The target was a VapC family toxin of a type II toxin-antitoxin system from Rhizobium.

Target sequence: MRVIDSSVWIEILADGPCAGRLLEDVPAPQEIAMPSIIELELAKWIAREADSATLRKFLAFSSQCISAPLDTKRALMAAEVHRDLKLATADAIVYAAALEFEAELVTCDRHFESLPQVLYIPNK

Starting minibinder: MSIKEILRRFEREVRAVYERLERGEISEEEHNRRGREIAEKYIKEAHKLPPRQAKQAFFRMILDLIDLSFSPDIYLRMVEEIFSV

This is the structural model for those sequences.
Amino acid sequence: MRVIDSSVWIEILADGPCAGRLLEDVPAPQEIAMPSIIELELAKWIAREADSATLRKFLAFSSQCISAPLDTKRALMAAEVHRDLKLATADAIVYAAALEFEAELVTCDRHFESLPQVLYIPNK
Amino acid sequence: MSIKEILRRFEREVRAVYERLERGEISEEEHNRRGREIAEKYIKEAHKLPPRQAKQAFFRMILDLIDLSFSPDIYLRMVEEIFSV
Repeated sequence: MRVIDSSVWIEILADGPCAGRLLEDVPAPQEIAMPSIIELELAKWIAREADSATLRKFLAFSSQCISAPLDTKRALMAAEVHRDLKLATADAIVYAAALEFEAELVTCDRHFESLPQVLYIPNK
Repeated sequence: MSIKEILRRFEREVRAVYERLERGEISEEEHNRRGREIAEKYIKEAHKLPPRQAKQAFFRMILDLIDLSFSPDIYLRMVEEIFSV
């Protein structure tokens, strides 16, 4: 089980120089937990940087993933993560979901680099 | 064949099959049978690309297969290819 962070999805969907490398660590969609905050971040990015076809395809892919909406339990855990680890609110929500699903978080964001259950991959 | 041409042709071919399904001209079973044939053809073409381009091509083809309602076994076949390149 993995959570794939927005920074990873963005590099892949932009066909960036690290996309091929990052795809090595993206499992089948049935093995991905998809927090709703990541869907929000990707919808915003795709609407700005891509087209409606790309958004449709990503949402179809996301519908095959395991849904992780921000419910009360996850919100309270994210508040503790934000306070204790000093992560920004969005990052805290993503990390809390990874902890709840016992999932490895795959990310290009250095804010997660030293945390347990994180596979940090620099995208430069 | 370039990655851009592979992806353009793949999308065109799988979309044509899907459109026939939507028009009621073929069954879901026939839709998936044709999808498997197209997938195997373009798996061979993608393997001719440099490894990182092949991974990108497989991912884009997976997106199309999911978008066009092909059976999971078809796109999971391509997931296996991402780790084999």

All structures and effects on binding described here came from computational prediction, not from experiments.

The first variant carried R60I, in the binder's helix 3, and computed binding fell sharply. The arginine had formed a salt bridge with target D15 and a hydrogen bond to the backbone of target L13. An isoleucine side chain can make neither, which probably explains why the binder could no longer be placed reliably.

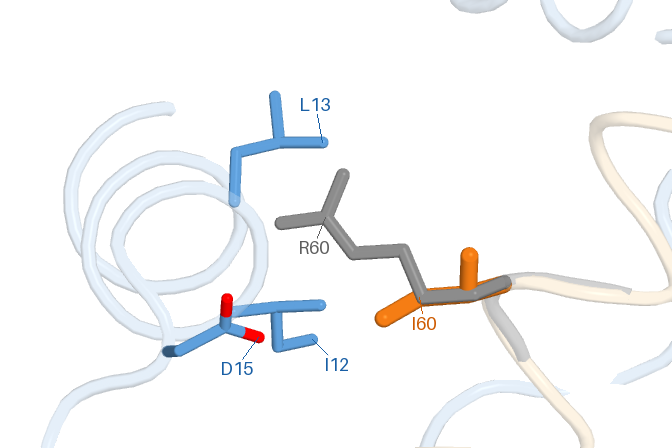
R60I overlaid on the template's pose, with the old side chain in gray, the new one in orange and target residues I12, L13 and D15 in blue. Throughout, dashed lines are the polar contacts of just the one model drawn; the description keeps to bonds found in a majority of the models.

With F59W, also in helix 3, computed binding went far down. The phenylalanine had nestled among target W9, I12, L23 and F61, and the variant had no convincing pose. Tryptophan is also aromatic, but its larger ring system may not fit this hydrophobic pocket.

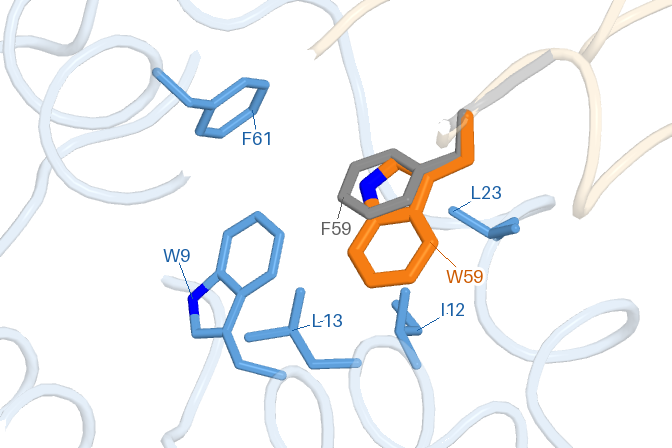
F59W overlaid on the template's pose, among target W9, I12, L13, L23 and F61.

L76P, in helix 4, lowered computed binding. The leucine had only grazed target A28 and Q30, and the proline made no lasting contact. The larger changes were nearby: binder Y75 lost its hydrogen bonds to target Q30 and Q64, binder V79 left target A28, and binder F83 settled against target V26, A28 and P29. Proline disrupts helical backbone hydrogen bonding, so it likely distorted or shifted helix 4.

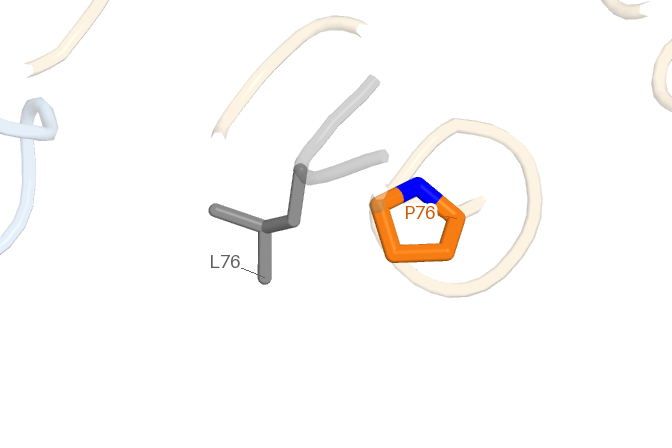
L76P with the old binder overlaid on the new pose and no target residue near enough to draw.

Combining E11D, K55L and V79I sent computed binding steeply down. In helix 1, the shorter aspartate hardly reached target K57, the glutamate's salt-bridge partner. Binder L55 lay against target L23 as well as the E24 that the lysine had touched, and binder I79 kept the contact with target A28. The lost salt bridge was a plausible cause, but none of these edits was tried alone.

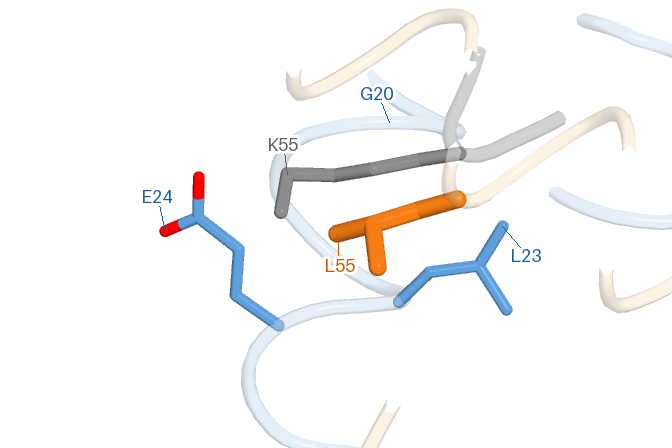
K55L beside target G20, L23 and E24.

R60N brought a large drop in computed binding and left the pose uncertain. Asparagine can donate hydrogen bonds, but it is short and neutral. Like isoleucine, it probably could not replace the arginine's reach to target D15 and the backbone of target L13.

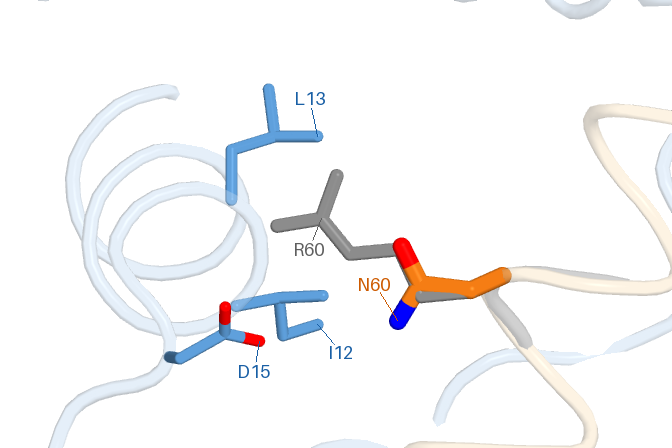
R60N overlaid on the template's pose, near target I12, L13 and D15.

Computed binding went far down with E11Y, and no dependable pose emerged. The edit exchanged the glutamate that had paired with target K57 for a bulky, uncharged ring, presumably a poor match for the positive patch at target R56 and K57.

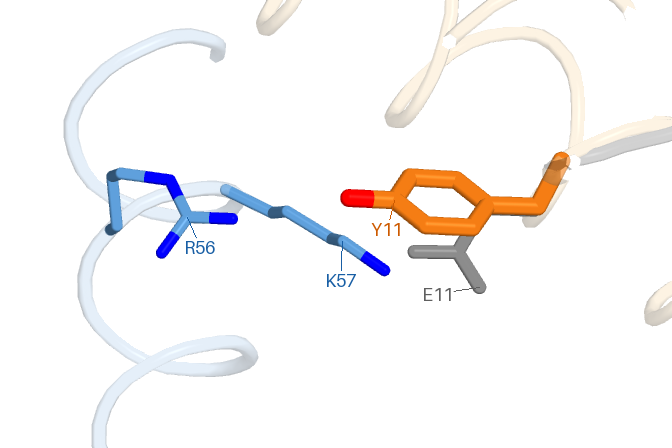
E11Y overlaid on the template's pose, near target R56 and K57.

I66Y, in helix 3, cut computed binding heavily. The isoleucine had rested against target A60, F61 and Q64, whereas the tyrosine variant could not be docked with confidence. There may be too little room here for a long aromatic side chain.

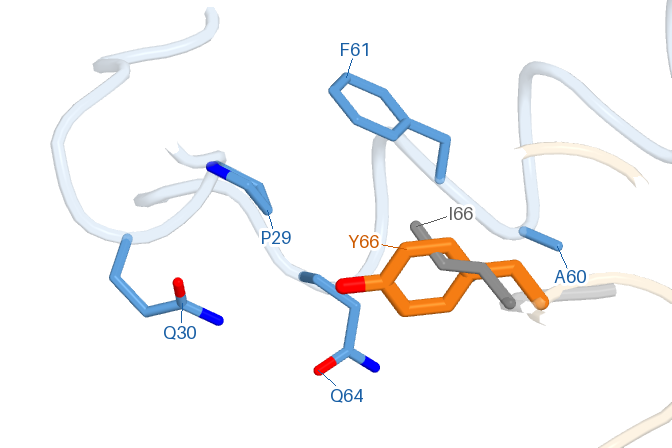
I66Y with target P29, Q30, A60, F61 and Q64.

Under E11Q, computed binding also fell a long way, with no reliable pose. Glutamine keeps the size of glutamate but lacks its charge. Together with the tyrosine result, this suggested that the salt bridge to target K57 mattered more than simply filling the space.

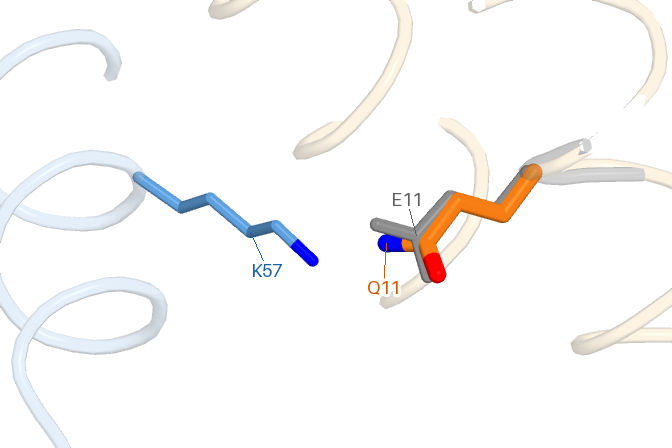
E11Q overlaid on the template's pose, next to target K57.

L63M, in helix 3, took computed binding sharply down. The leucine had leaned on target F61, and with methionine the binder's placement became uncertain. Both residues are hydrophobic and similar in size, so the contacts offered no clear explanation.

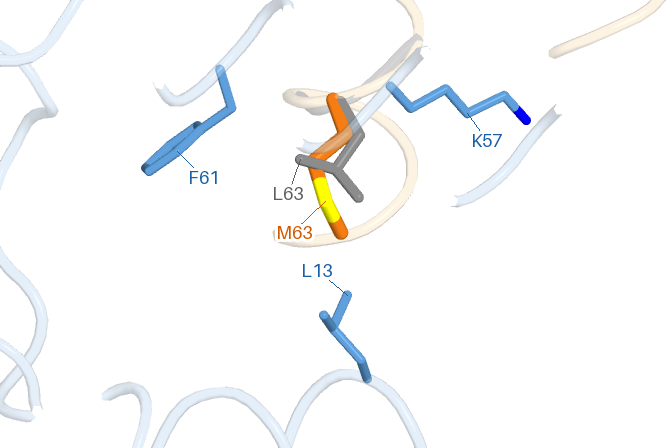
L63M overlaid on the template's pose, near target L13, K57 and F61.

L63V likewise lowered computed binding greatly and gave no trustworthy pose. Valine is shorter than leucine and less favorable in a helix, so it may have fallen short of target F61, although that would not account for the methionine result.

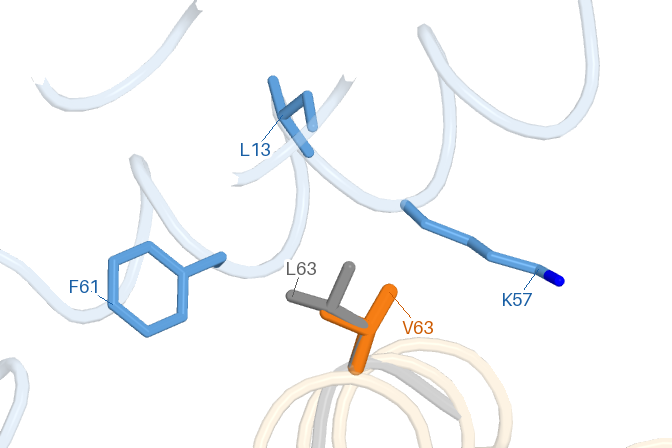
L63V overlaid on the template's pose, near target L13, K57 and F61.

With V79N, in helix 4, computed binding went up substantially. The asparagine touched target A28 just as the valine had, and binder Y75 now also packed against target Q64. Helix 4 may have seated a little differently, but so small a change in contacts did not explain the size of the gain. This variant became the template.

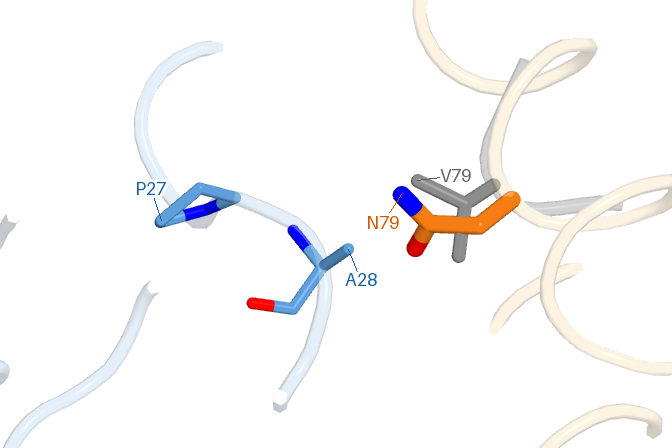
V79N beside target P27 and A28.

R52K, in helix 3, left computed binding about level. In the template, the arginine touched target G20 and R21 and formed a salt bridge with target E24, at the price of sitting near the like charge of R21. Lysine kept only the G20 contact, while binder K55, I82 and F83 picked up target G20, L23 and E24, respectively. Gains and losses may have cancelled, and the edit was not kept.

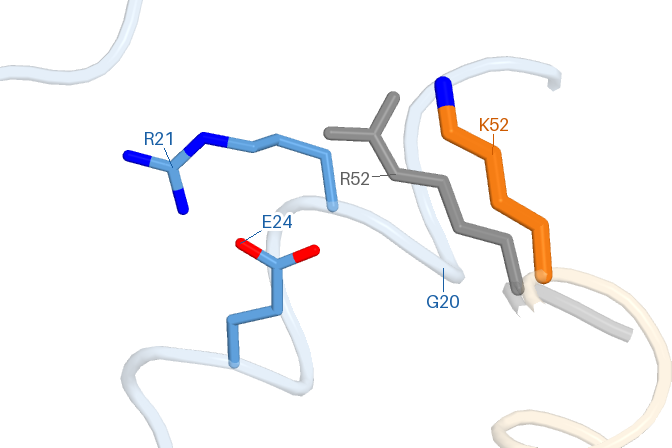
R52K near target G20, R21 and E24.

A variant with K55I, D67E and L76F showed a steep fall in computed binding. Binder I55 touched target L23 and E24 as the lysine had. In helix 3, binder E67 kept the aspartate's salt bridge to target R56 and its contact with target K57, and also packed against R56. Binder F76 rested on target Q30, which the leucine had only brushed, while binder Y75 stopped packing against target Q64. These modest changes did not identify which edit was responsible.

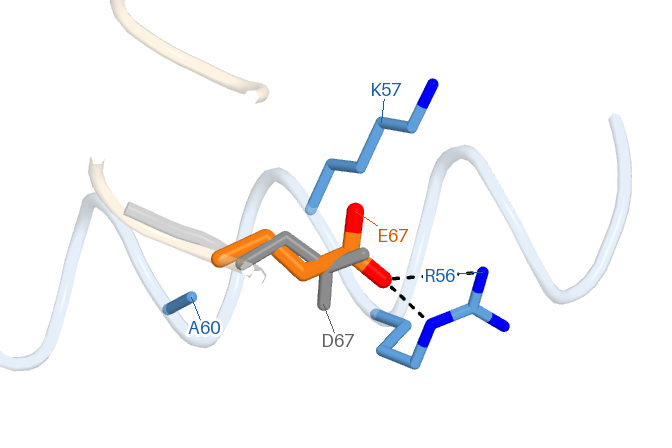
D67E with target R56, K57 and A60.

L63M was tried again, now on the template containing V79N, and computed binding held roughly steady. The methionine lay against target L13, K57 and F58 in place of the leucine's contact with F61, and binder F83 reached target E24. The edit was not kept. The contrast with its earlier outcome suggested that this template tolerated change better than the starting design.

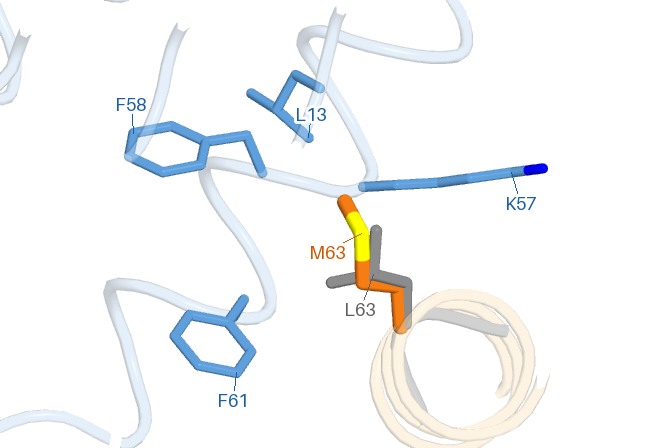
L63M among target L13, K57, F58 and F61.

Computed binding rose with F83H, near the end of helix 4. The phenylalanine had only skimmed target L23, E24, V26 and P27. Histidine packed against target E24 and hydrogen-bonded to the backbone of target V26, while binder I82 gained a contact with target L23. A ring with polar nitrogens probably suited the exposed backbone of this loop better than a purely hydrophobic one. The template now carried V79N and F83H.

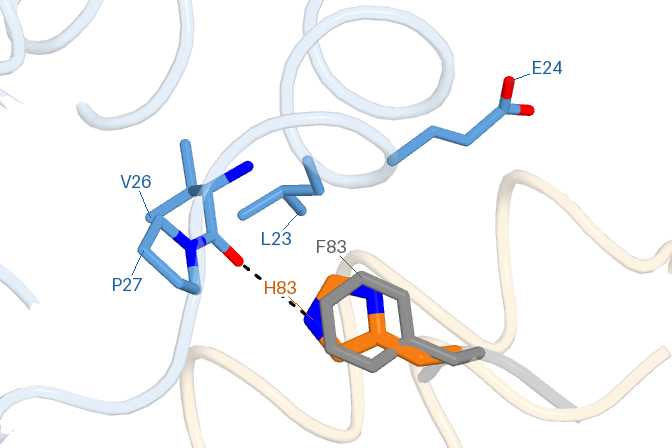
F83H beside target L23, E24, V26 and P27.

F59L drove computed binding far down. Leucine kept the contact with target L23 but lost target W9, I12 and F61. Binder K55 gained a salt bridge to target E24 as binder R52 lost its own, and binder Q56 formed hydrogen bonds to target D15 and the backbone of target I12, evidently without compensating. Since both a larger and a smaller residue had fared badly, the pocket appeared closely matched to phenylalanine.

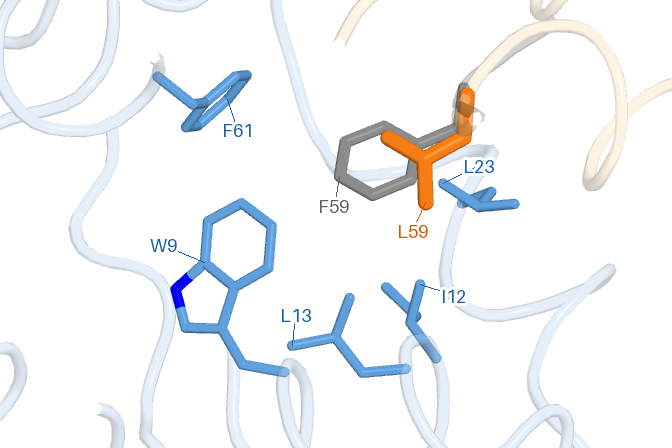
F59L among target W9, I12, L13, L23 and F61.

Together, K55R, N79V and I82L raised computed binding. Binder R55 kept the lysine's packing against target L23 and E24, adding a salt bridge to E24 and a hydrogen bond to the backbone of target G20. Binder R52 gave up its own bridge to target E24 and moved clear of the like-charged target R21. Binder V79 and L82 touched target A28 and L23, respectively, as their predecessors had. The new arginine's bonds were an appealing explanation, but no variant isolated that edit. All the edits entered the template, returning position 79 to valine.

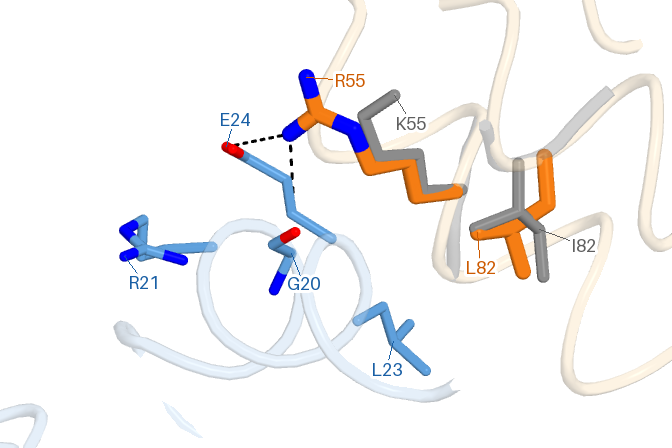
K55R and I82L with target G20, R21, L23 and E24.

Y75N, in helix 4, brought computed binding down. The tyrosine had packed against target P29 and Q64 and hydrogen-bonded to target Q30 and Q64. Asparagine held no steady contact with the target, probably because it was too short to span the gap.

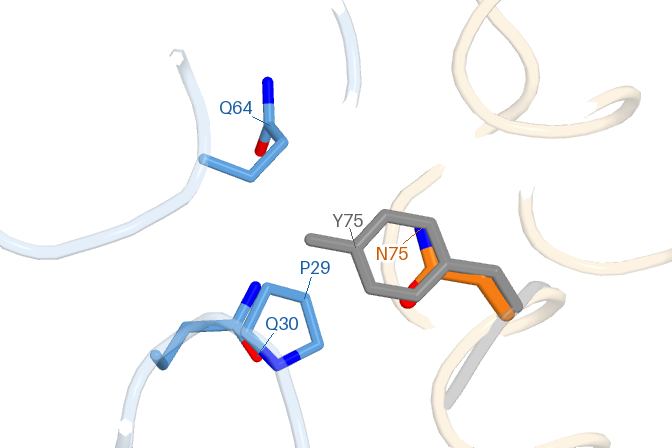
Y75N near target P29, Q30 and Q64.

R52E made little difference to computed binding. Glutamate touched target G20 just as the arginine had, and binder H83 gained a contact with target P27. That a charge reversal mattered so little suggested a peripheral role for this position. The template stayed as it was.

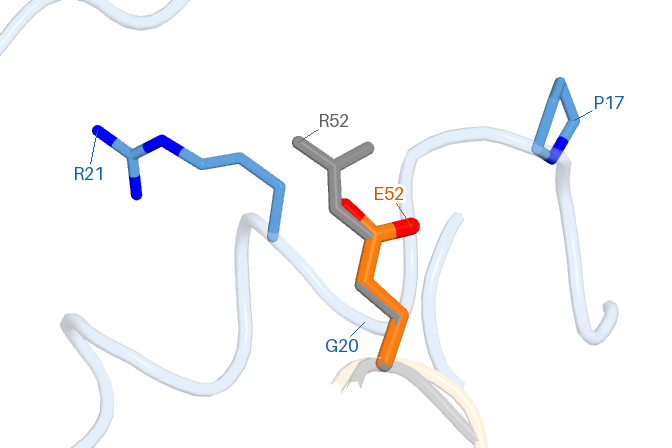
R52E near target P17, G20 and R21.

The best design overall differed from the start by K55R, I82L and F83H, and had much higher computed binding and a confidently predicted interface.

Final sequence: MSIKEILRRFEREVRAVYERLERGEISEEEHNRRGREIAEKYIKEAHKLPPRQARQAFFRMILDLIDLSFSPDIYLRMVEELHSV

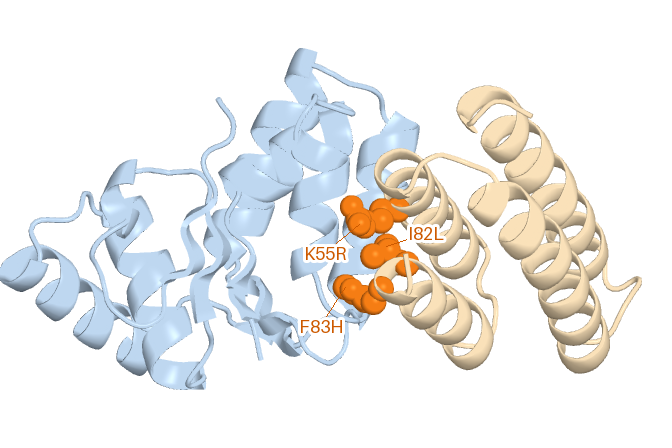
The final complex, with the target in pale blue, the binder in pale orange and the side chains that differ from the start as orange spheres.

For this target, the predictions favored a hydrophobic center on the binder's helix 3. Binder position 59 called for phenylalanine to fill the pocket of target W9, I12, L23 and F61. Beside it, binder L63 and I66 covered target F61, with methionine at 63 tolerated in one background only.

Around that center, the predictions favored complementary charges: binder R60 for target D15 and the L13 backbone, and binder E11 for target K57. Binder D64 and D67 also paired with target K57 and R56, respectively, though neither was tested alone. Binder R55 suited target E24 and the G20 backbone, on evidence from a combined variant, while binder position 52 accepted either charge.

On helix 4, the predictions favored tyrosine at 75 to reach target P29, Q30 and Q64, and histidine at 83 for the backbone of target V26. Binder L82 lay against target L23, and both valine and asparagine at 79 appeared in improved designs. The binder changes to avoid were removing the charge at 11 or 60, resizing F59, putting valine at 63 or a large ring at 66, shortening Y75, and placing proline within helix 4.